Antibody Fv variants against a MerR HTH family regulatory protein

The target, a bacterial MerR HTH family regulatory protein or one domain of it: MQAELYELTEVAQQLGVSPEVVKRFIRMGLVFPAQKHNYKFTRYGVRRLQMILDLYEKSYPMERIEAILNH

The starting Fv, numbered sequentially along each chain: VH: QVKLVESGGGVVQPGRSLRLSCEASGFTFRRNQMHWVRQAPGKGLEWVAVILVFLGEKYYADSVKGRFTISRDNSKNTVFMQMDSLRAEDTAVYYCHRLKQTRNSADDYWGQGTLVTVSS VL: DIQMTQSPSTLSASVGDRVTITCRASQSINKFLAWYQQKAGKAPKLLIYKASNLYSGVPSRFSGSGSETDFTLTISSLQPDDVATYYCQQNSNIPYTFGQGTKVEIK

Predicted structure:
Amino acid sequence: MQAELYELTEVAQQLGVSPEVVKRFIRMGLVFPAQKHNYKFTRYGVRRLQMILDLYEKSYPMERIEAILNH
Amino acid sequence: QVKLVESGGGVVQPGRSLRLSCEASGFTFRRNQMHWVRQAPGKGLEWVAVILVFLGEKYYADSVKGRFTISRDNSKNTVFMQMDSLRAEDTAVYYCHRLKQTRNSADDYWGQGTLVTVSS
Amino acid sequence: DIQMTQSPSTLSASVGDRVTITCRASQSINKFLAWYQQKAGKAPKLLIYKASNLYSGVPSRFSGSGSETDFTLTISSLQPDDVATYYCQQNSNIPYTFGQGTKVEIK
């Protein structure tokens, strides 16, 4: 069975950010799309993006956010 | 209860300025993108501007770009629109609007609107 | 910018009729299409989001279908309370453009 994927536009809208912010997080290695060539995400990827934004709002530096997400 | 309340509309001459406000309550304002939508008398809806979350990116309809500036103050749960160099064609009811969509749900809220009349 | 073209501009039907309104995008918007109802003197109300999802509290006689460029709003049995102007809006690409509207009237 194939898990349903999220489009980049859908993810950006759900998070309230631009698609370019999502792409920036990919380039920084903070999130990994299920399909990189067209920016498709799993539910896990969407939750990870949400965690990045939540931690940033709490003023965590990006280096610490990466460490938190990868432990 | 979610509530959006616009204010700052009025009657002004062409070339003048107005500042609109939209005060929000009942949701986490800082985590939501906010939109302005306008409707000229007897006409359809026209999307005008958005301010996004995170970096505060701002986007405008071509008809207002360079003349209108959207902004927000998260401490006051308020989105603003500074309207400069107003023209007769800017006459409209201005709504502040929030739509948030997930895979299986949506939250949609509109203010009551505030009327801007630009006339000689 | 993505242009949204609604058809018809005005629609007159009898109570109980099946009503269809179409919306065409100038380029693909996937399913990122909303339908709004607006009654005179009031702010719009969301009916359908993501082309086919019924918004909470909206009567089940309303439905949406379509994807990519061609979308339809259907009222299965028109009621007097449905007299309003209907708008589609794409939210795939900024600017989030509206169709020009469809005014629905009772004969």

The largely helical site on the target includes an acidic stretch (Glu4, Glu7, Glu10), a polar stretch and loop from Gln13 to Ser18, and a hydrophobic patch (Val21, Phe25, Leu53, Tyr56) bordered by Asp54 and Glu57. All structures and effects on binding here come from a model's predictions, and none is measured.

Variant 1 puts phenylalanine in place of heavy-chain Arg103 and alanine in place of light-chain Tyr96. The arginine forms salt bridges with target Glu4 and Glu10, hydrogen-bonds to the Leu5 backbone and rests on Tyr6; the tyrosine grazes target Gln13. The pair is expected to weaken binding. No reliable pose emerges, but phenylalanine cannot pair with acidic residues, a plausible cost.

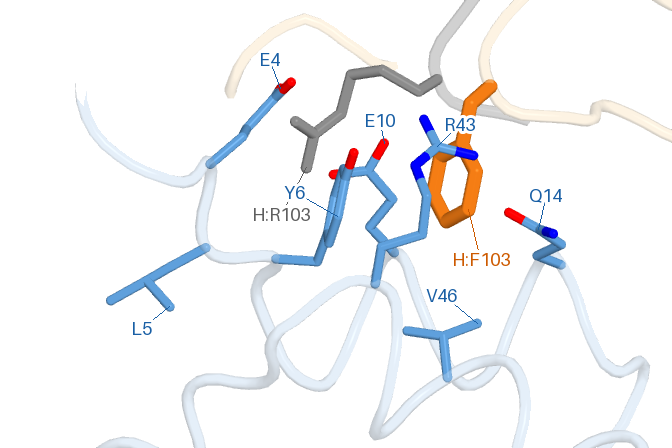
Phenylalanine (orange) in place of heavy-chain Arg103 (gray), with target residues including Glu4, Tyr6 and Glu10 (blue). In every panel, a dashed line is a polar contact in that particular model; the text follows the consensus of the predictions, so the two can differ.

Variant 2 has asparagine in place of heavy-chain Glu57 and glutamine in place of light-chain Asn30, which hydrogen-bond to target Ser18 and Glu7 respectively. It is likely a far poorer binder than the working design, still the starting sequence. Its placement is uncertain; both bonds may depend on side-chain length.

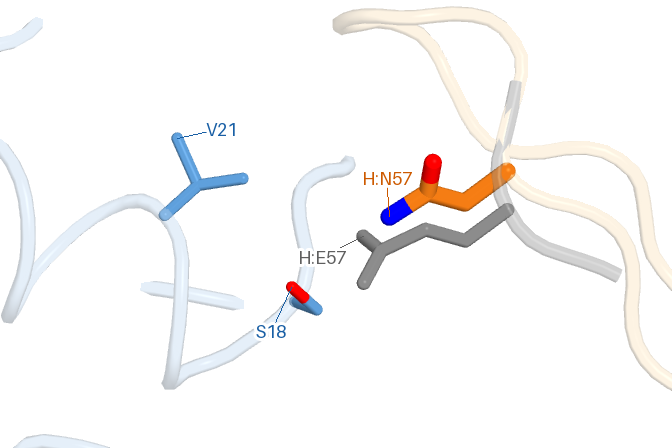
Asparagine in place of heavy-chain Glu57, with target Ser18 and Val21.

Variant 3 puts isoleucine in place of Leu52, asparagine in place of Phe54 and phenylalanine in place of Tyr59, all heavy-chain. Leu52 lies against target Ser18, Tyr59 skims it, and Phe54 sits in the hydrophobic patch. My read is a probable large loss in affinity. The model settles on no pose. Losing the ring from the patch is a plausible cause, though not isolated.

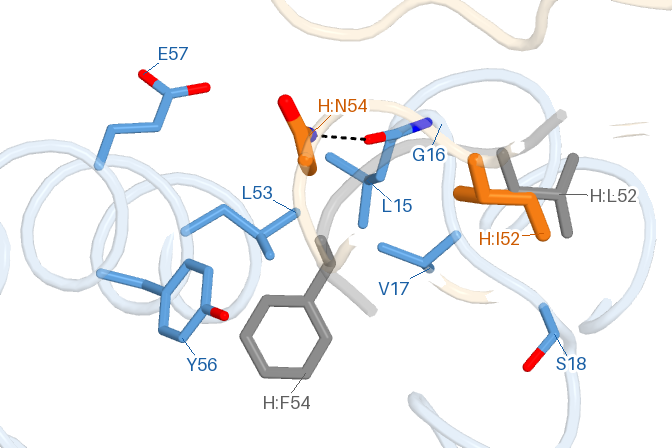
Asparagine and isoleucine in place of heavy-chain Phe54 and Leu52, with target Ser18, Leu53 and Tyr56.

Variant 4 has serine in place of heavy-chain Arg30, which leans on target Glu57, and lysine in place of heavy-chain Gln33, which brushes target Gln13 and Gly16. This sequence is predicted to bind more tightly. Ser30 hydrogen-bonds to target Glu57, Lys33 settles against Gly16, and light-chain Asn91 gains a further hydrogen bond to target Gln13. A closer polar fit may be responsible, and both substitutions enter the working design.

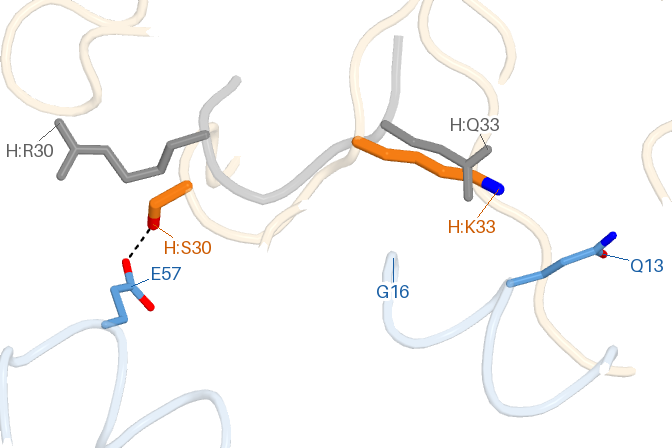
Lysine and serine in place of heavy-chain Gln33 and Arg30, with target Gln13, Gly16 and Glu57.

Variant 5 puts leucine in place of heavy-chain Ser30, the partner of target Glu57, and arginine in place of heavy-chain Phe54, whose hydrophobic contacts now include target Met62. These substitutions are expected to weaken binding greatly. Without a dependable pose, I can only infer that a charge suits the patch badly, while leucine cannot make serine's side-chain hydrogen bond.

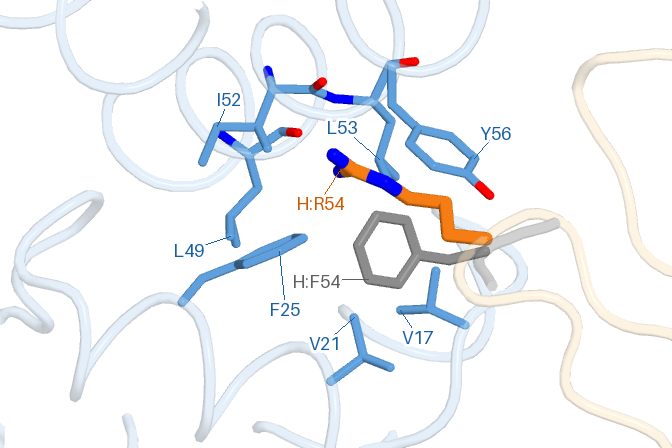
Arginine in place of heavy-chain Phe54, overlaid on the earlier pose, with target Val21, Phe25, Leu53 and Tyr56.

Variant 6 has asparagine in place of heavy-chain Thr102, glutamate in place of heavy-chain Arg103 and glycine in place of light-chain Asn91. On the target, the threonine touches Gln14, the arginine pairs with Glu4 and Glu10, and Asn91 bonds to Gln13. This is likely a much poorer binder than the working design. The pose is unresolved, but repulsion between Glu103 and the acidic stretch could contribute.

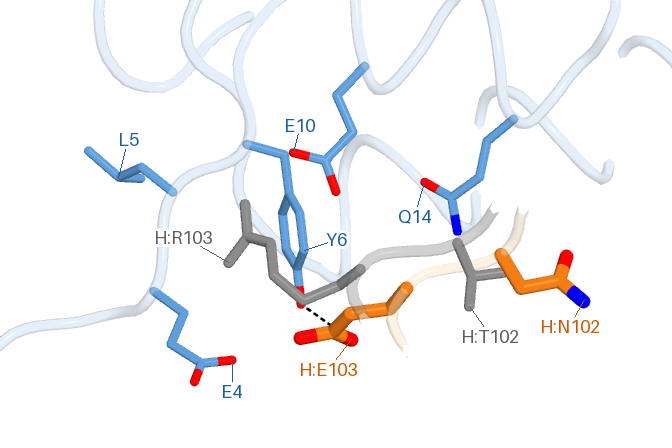
Glutamate and asparagine in place of heavy-chain Arg103 and Thr102, with target Glu4, Glu10 and Gln14.

Variant 7 puts threonine in place of heavy-chain Phe54, in the hydrophobic patch, and tyrosine in place of heavy-chain Leu55, whose backbone bonds to target Tyr56. I read the prediction as a loss in affinity. Thr54 keeps target Leu53 and Tyr56 but loses Val21, Phe25 and Met62. Tyr55 reaches Val21 and Tyr56 without the backbone bond, so a neighboring ring apparently cannot stand in for Phe54.

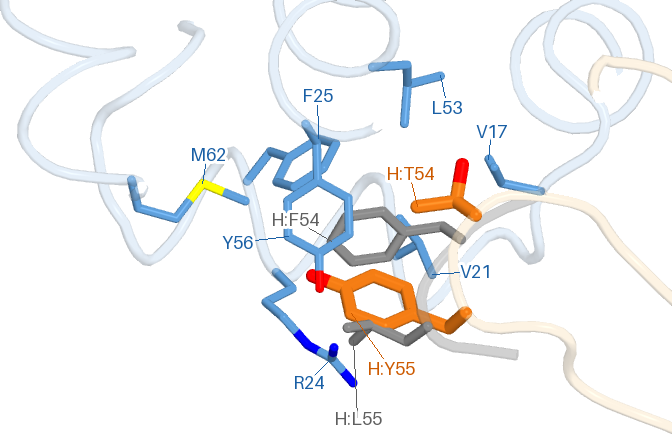
Threonine and tyrosine in place of heavy-chain Phe54 and Leu55, with target Val21, Phe25, Leu53, Tyr56 and Met62.

Variant 8 has glycine in place of heavy-chain Ser30, which bonds to target Glu57, and threonine in place of heavy-chain Arg103, which bridges target Glu4 and Glu10. The sequence is predicted to bind far more loosely. No trustworthy pose results; both replacements seem too short to preserve those side-chain interactions.

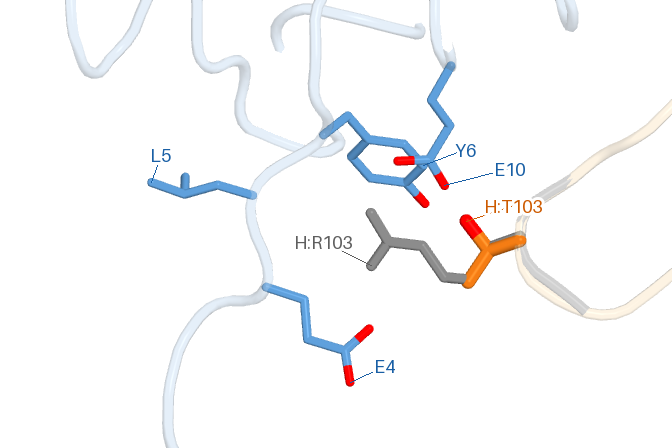
Threonine in place of heavy-chain Arg103, overlaid on the earlier pose, with target Glu4, Leu5, Tyr6 and Glu10.

Variant 9 puts asparagine in place of heavy-chain Arg31 and valine in place of heavy-chain Lys100. The arginine forms a salt bridge with target Asp54 and lies along Leu53 and Glu57; the lysine just reaches target Gln14. The pair is expected to weaken binding sharply. The geometry is uncertain, but removing positive charge beside an acidic surface is a reasonable explanation.

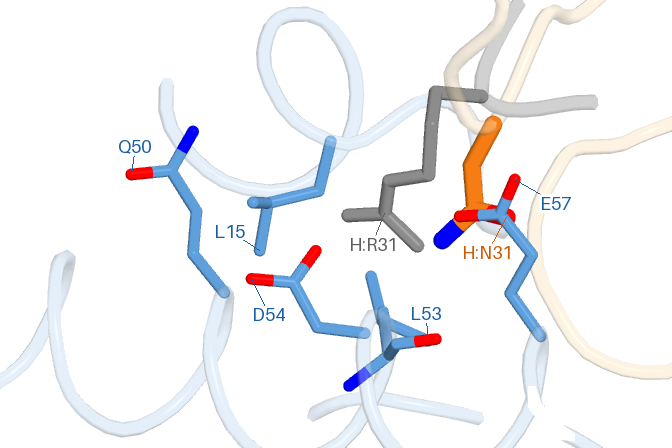
Asparagine in place of heavy-chain Arg31, overlaid on the earlier pose, with target Leu53, Asp54 and Glu57.

Variant 10 has asparagine in place of light-chain Ser92, which grazes target Thr9 and Gln13. It is likely on par with the working design and is not kept. Asn92 hydrogen-bonds to Thr9, perhaps only replacing a bond to water.

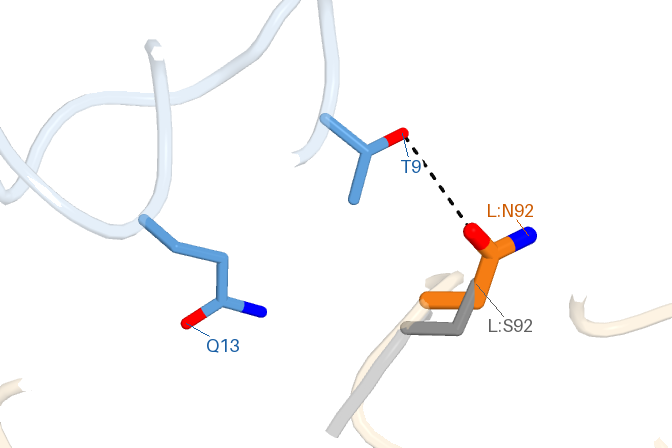
Asparagine in place of light-chain Ser92, with target Thr9 and Gln13.

Variant 11 puts phenylalanine in place of heavy-chain Tyr59, which skims target Ser18, and arginine in place of light-chain Ser92, beside target Thr9 and Gln13. My read is probably no real difference in affinity, and neither is kept. Phe59 makes no lasting contact, while Arg92 rests on target Thr9 and forms a salt bridge with Glu7. The added contacts bring no evident benefit.

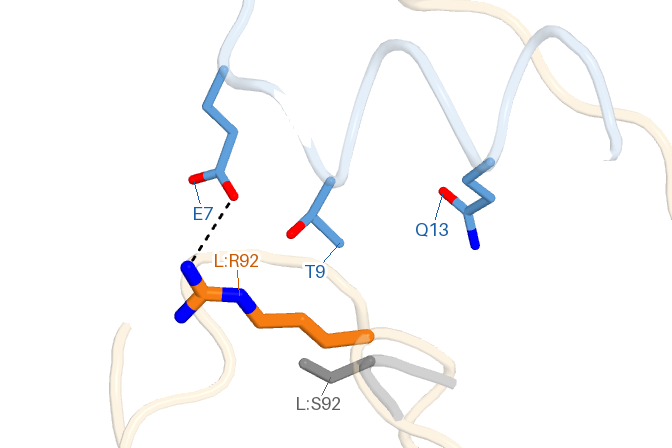
Arginine in place of light-chain Ser92, with target Glu7, Thr9 and Gln13.

Variant 12 has aspartate in place of light-chain Asn91, which bonds to target Gln13 through backbone and side chain. This sequence is predicted to bind more tightly and becomes the working design. Asp91 makes the same bonds, and heavy-chain Gln101 loses its own to Gln13, so the contacts do not explain the gain.

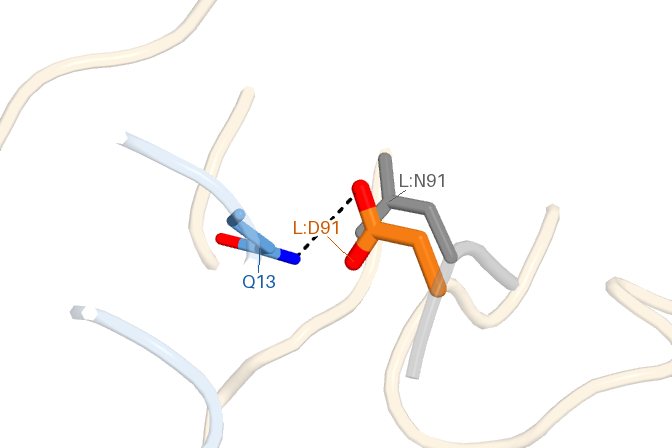
Aspartate in place of light-chain Asn91, with target Gln13.

Variant 13 puts lysine in place of heavy-chain Thr102, tyrosine in place of light-chain Phe32 and threonine in place of light-chain Ile94. Thr102 touches target Gln14, Phe32 covers target Thr9, Glu10 and Gln13, and Ile94 has no stable contact. The set is expected to improve binding and is carried forward. Tyr32 keeps the ring's packing and adds hydrogen bonds to target Glu7 and the Glu10 backbone. Lys102 still touches Gln14, and Thr94 stays unengaged. The tyrosine hydroxyl is a possible reason, but it is not tested alone.

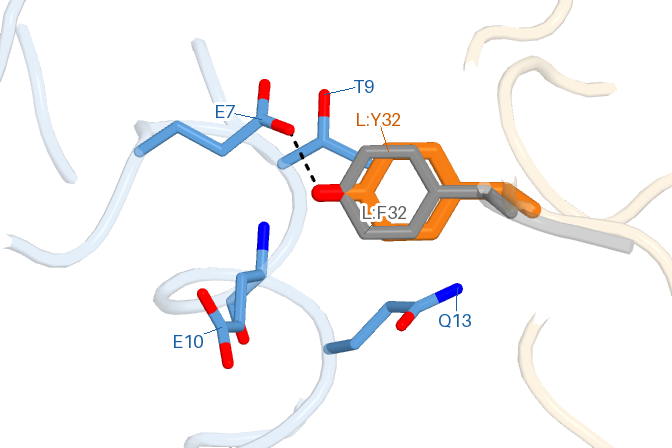
Tyrosine in place of light-chain Phe32, with target Glu7, Thr9, Glu10 and Gln13.

Variant 14 has glycine in place of heavy-chain Leu55, asparagine in place of heavy-chain Gln101 and tyrosine in place of light-chain Ser92. On the target, Leu55 rests against Tyr56 and bonds to it through its backbone, Gln101 brushes Gln13 and Gln14, and Ser92 grazes Thr9. This is likely a far poorer binder than the working design. Asn101 bonds to Gln13 and Tyr92 meets Thr9, but Gly55 keeps only the backbone bond, and heavy-chain Lys100 and Lys102 lose their hold on target Gln14. Those losses may outweigh the additions.

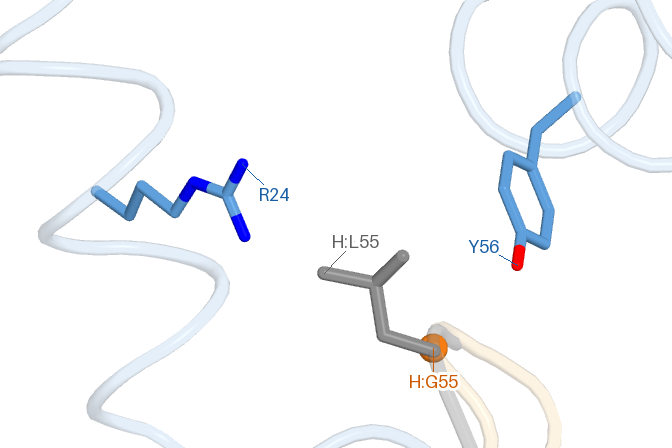
Glycine in place of heavy-chain Leu55, with target Arg24 and Tyr56.

Variant 15 puts threonine in place of heavy-chain Lys58, which has no consistent target contact. I read this as probably no change in affinity, and it is not kept. Threonine is equally unengaged, which may be why.

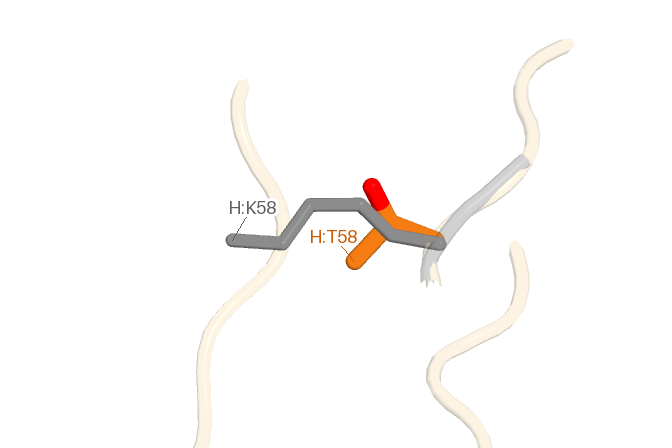
Threonine in place of heavy-chain Lys58, with no target residue near enough to draw.

Variant 16 has glycine in place of heavy-chain Leu55, against target Tyr56, and asparagine in place of heavy-chain Gln101, beside target Gln13 and Gln14. The sequence is predicted to bind more loosely. Gly55 hardly reaches Tyr56, heavy-chain Arg31 loses a salt bridge with target Glu57, and heavy-chain Lys100 loses its bond to the Gln14 backbone. Glycine may cost both packing and loop rigidity. The larger predicted loss in variant 14 suggests that light-chain Tyr92 adds harm in this setting.

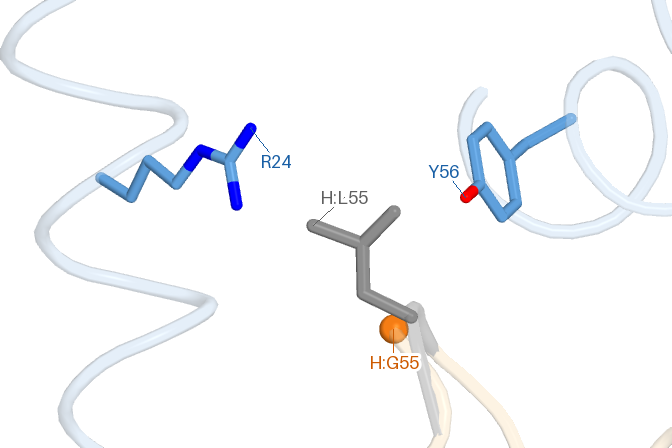
Glycine in place of heavy-chain Leu55, shown with target Arg24 and Tyr56.

Variant 17 puts leucine in place of heavy-chain Gln101, which lightly touches target Gln13 and Gln14. It is expected to leave binding as is and is not kept. Leucine makes the same faint contacts. This tolerance points toward Gly55 as the liability in variant 16, although Asn101 is never tested alone.

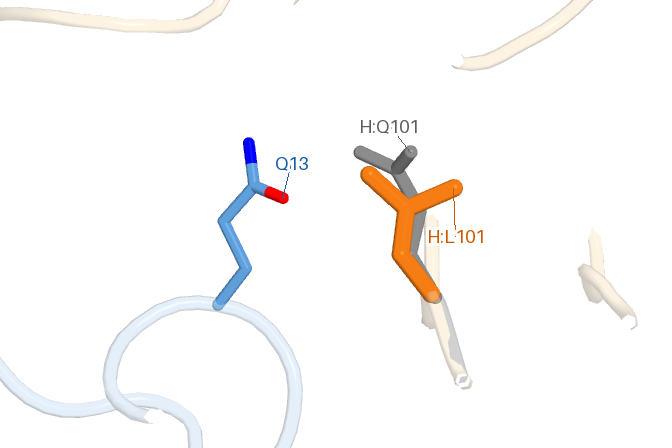
Leucine in place of heavy-chain Gln101, with target Gln13.

The best design is variant 13, with heavy-chain Ser30, Lys33 and Lys102 and light-chain Tyr32, Asp91 and Thr94. It is predicted to bind far better than the start, with moderate confidence in the modelled interface.

Its sequence: VH: QVKLVESGGGVVQPGRSLRLSCEASGFTFSRNKMHWVRQAPGKGLEWVAVILVFLGEKYYADSVKGRFTISRDNSKNTVFMQMDSLRAEDTAVYYCHRLKQKRNSADDYWGQGTLVTVSS VL: DIQMTQSPSTLSASVGDRVTITCRASQSINKYLAWYQQKAGKAPKLLIYKASNLYSGVPSRFSGSGSETDFTLTISSLQPDDVATYYCQQDSNTPYTFGQGTKVEIK

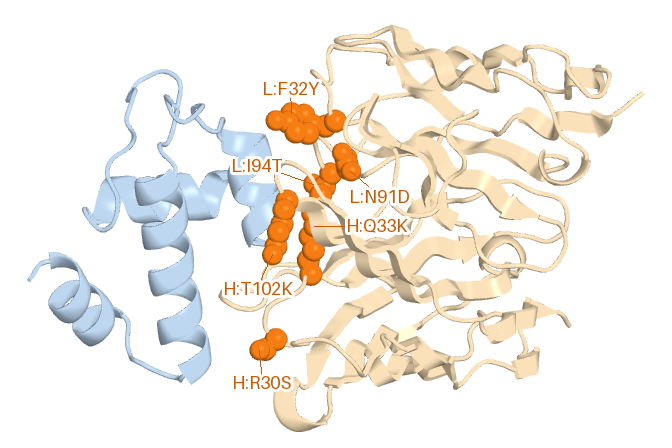
The final complex, with the target pale blue, the binder pale orange and side chains that differ from the start as orange spheres.

The predictions favor a large hydrophobic ring at heavy-chain position 54 for the target's nonpolar patch, with Leu55 beside it. They favor long, positive side chains at the acidic regions: heavy-chain Arg103 for target Glu4 and Glu10, and heavy-chain Arg31 for target Asp54 and Glu57. Around these, the preferred design hydrogen-bonds through heavy-chain Ser30 to target Glu57, heavy-chain Glu57 to target Ser18, light-chain Asn30 and Tyr32 to target Glu7, and light-chain Asp91 to target Gln13, while heavy-chain lysines meet target Gln14 and Gly16. Only the Asp91 gain is isolated; the other preferences are inferred from combined substitutions.

The predictions argue against polar or charged residues at heavy-chain 54, glycine at heavy-chain 55, and removing or reversing either arginine's charge. Heavy-chain 58, 59 and 101 and light-chain 92 tolerate some changes, but none tried there improves predicted binding, even when it adds a contact.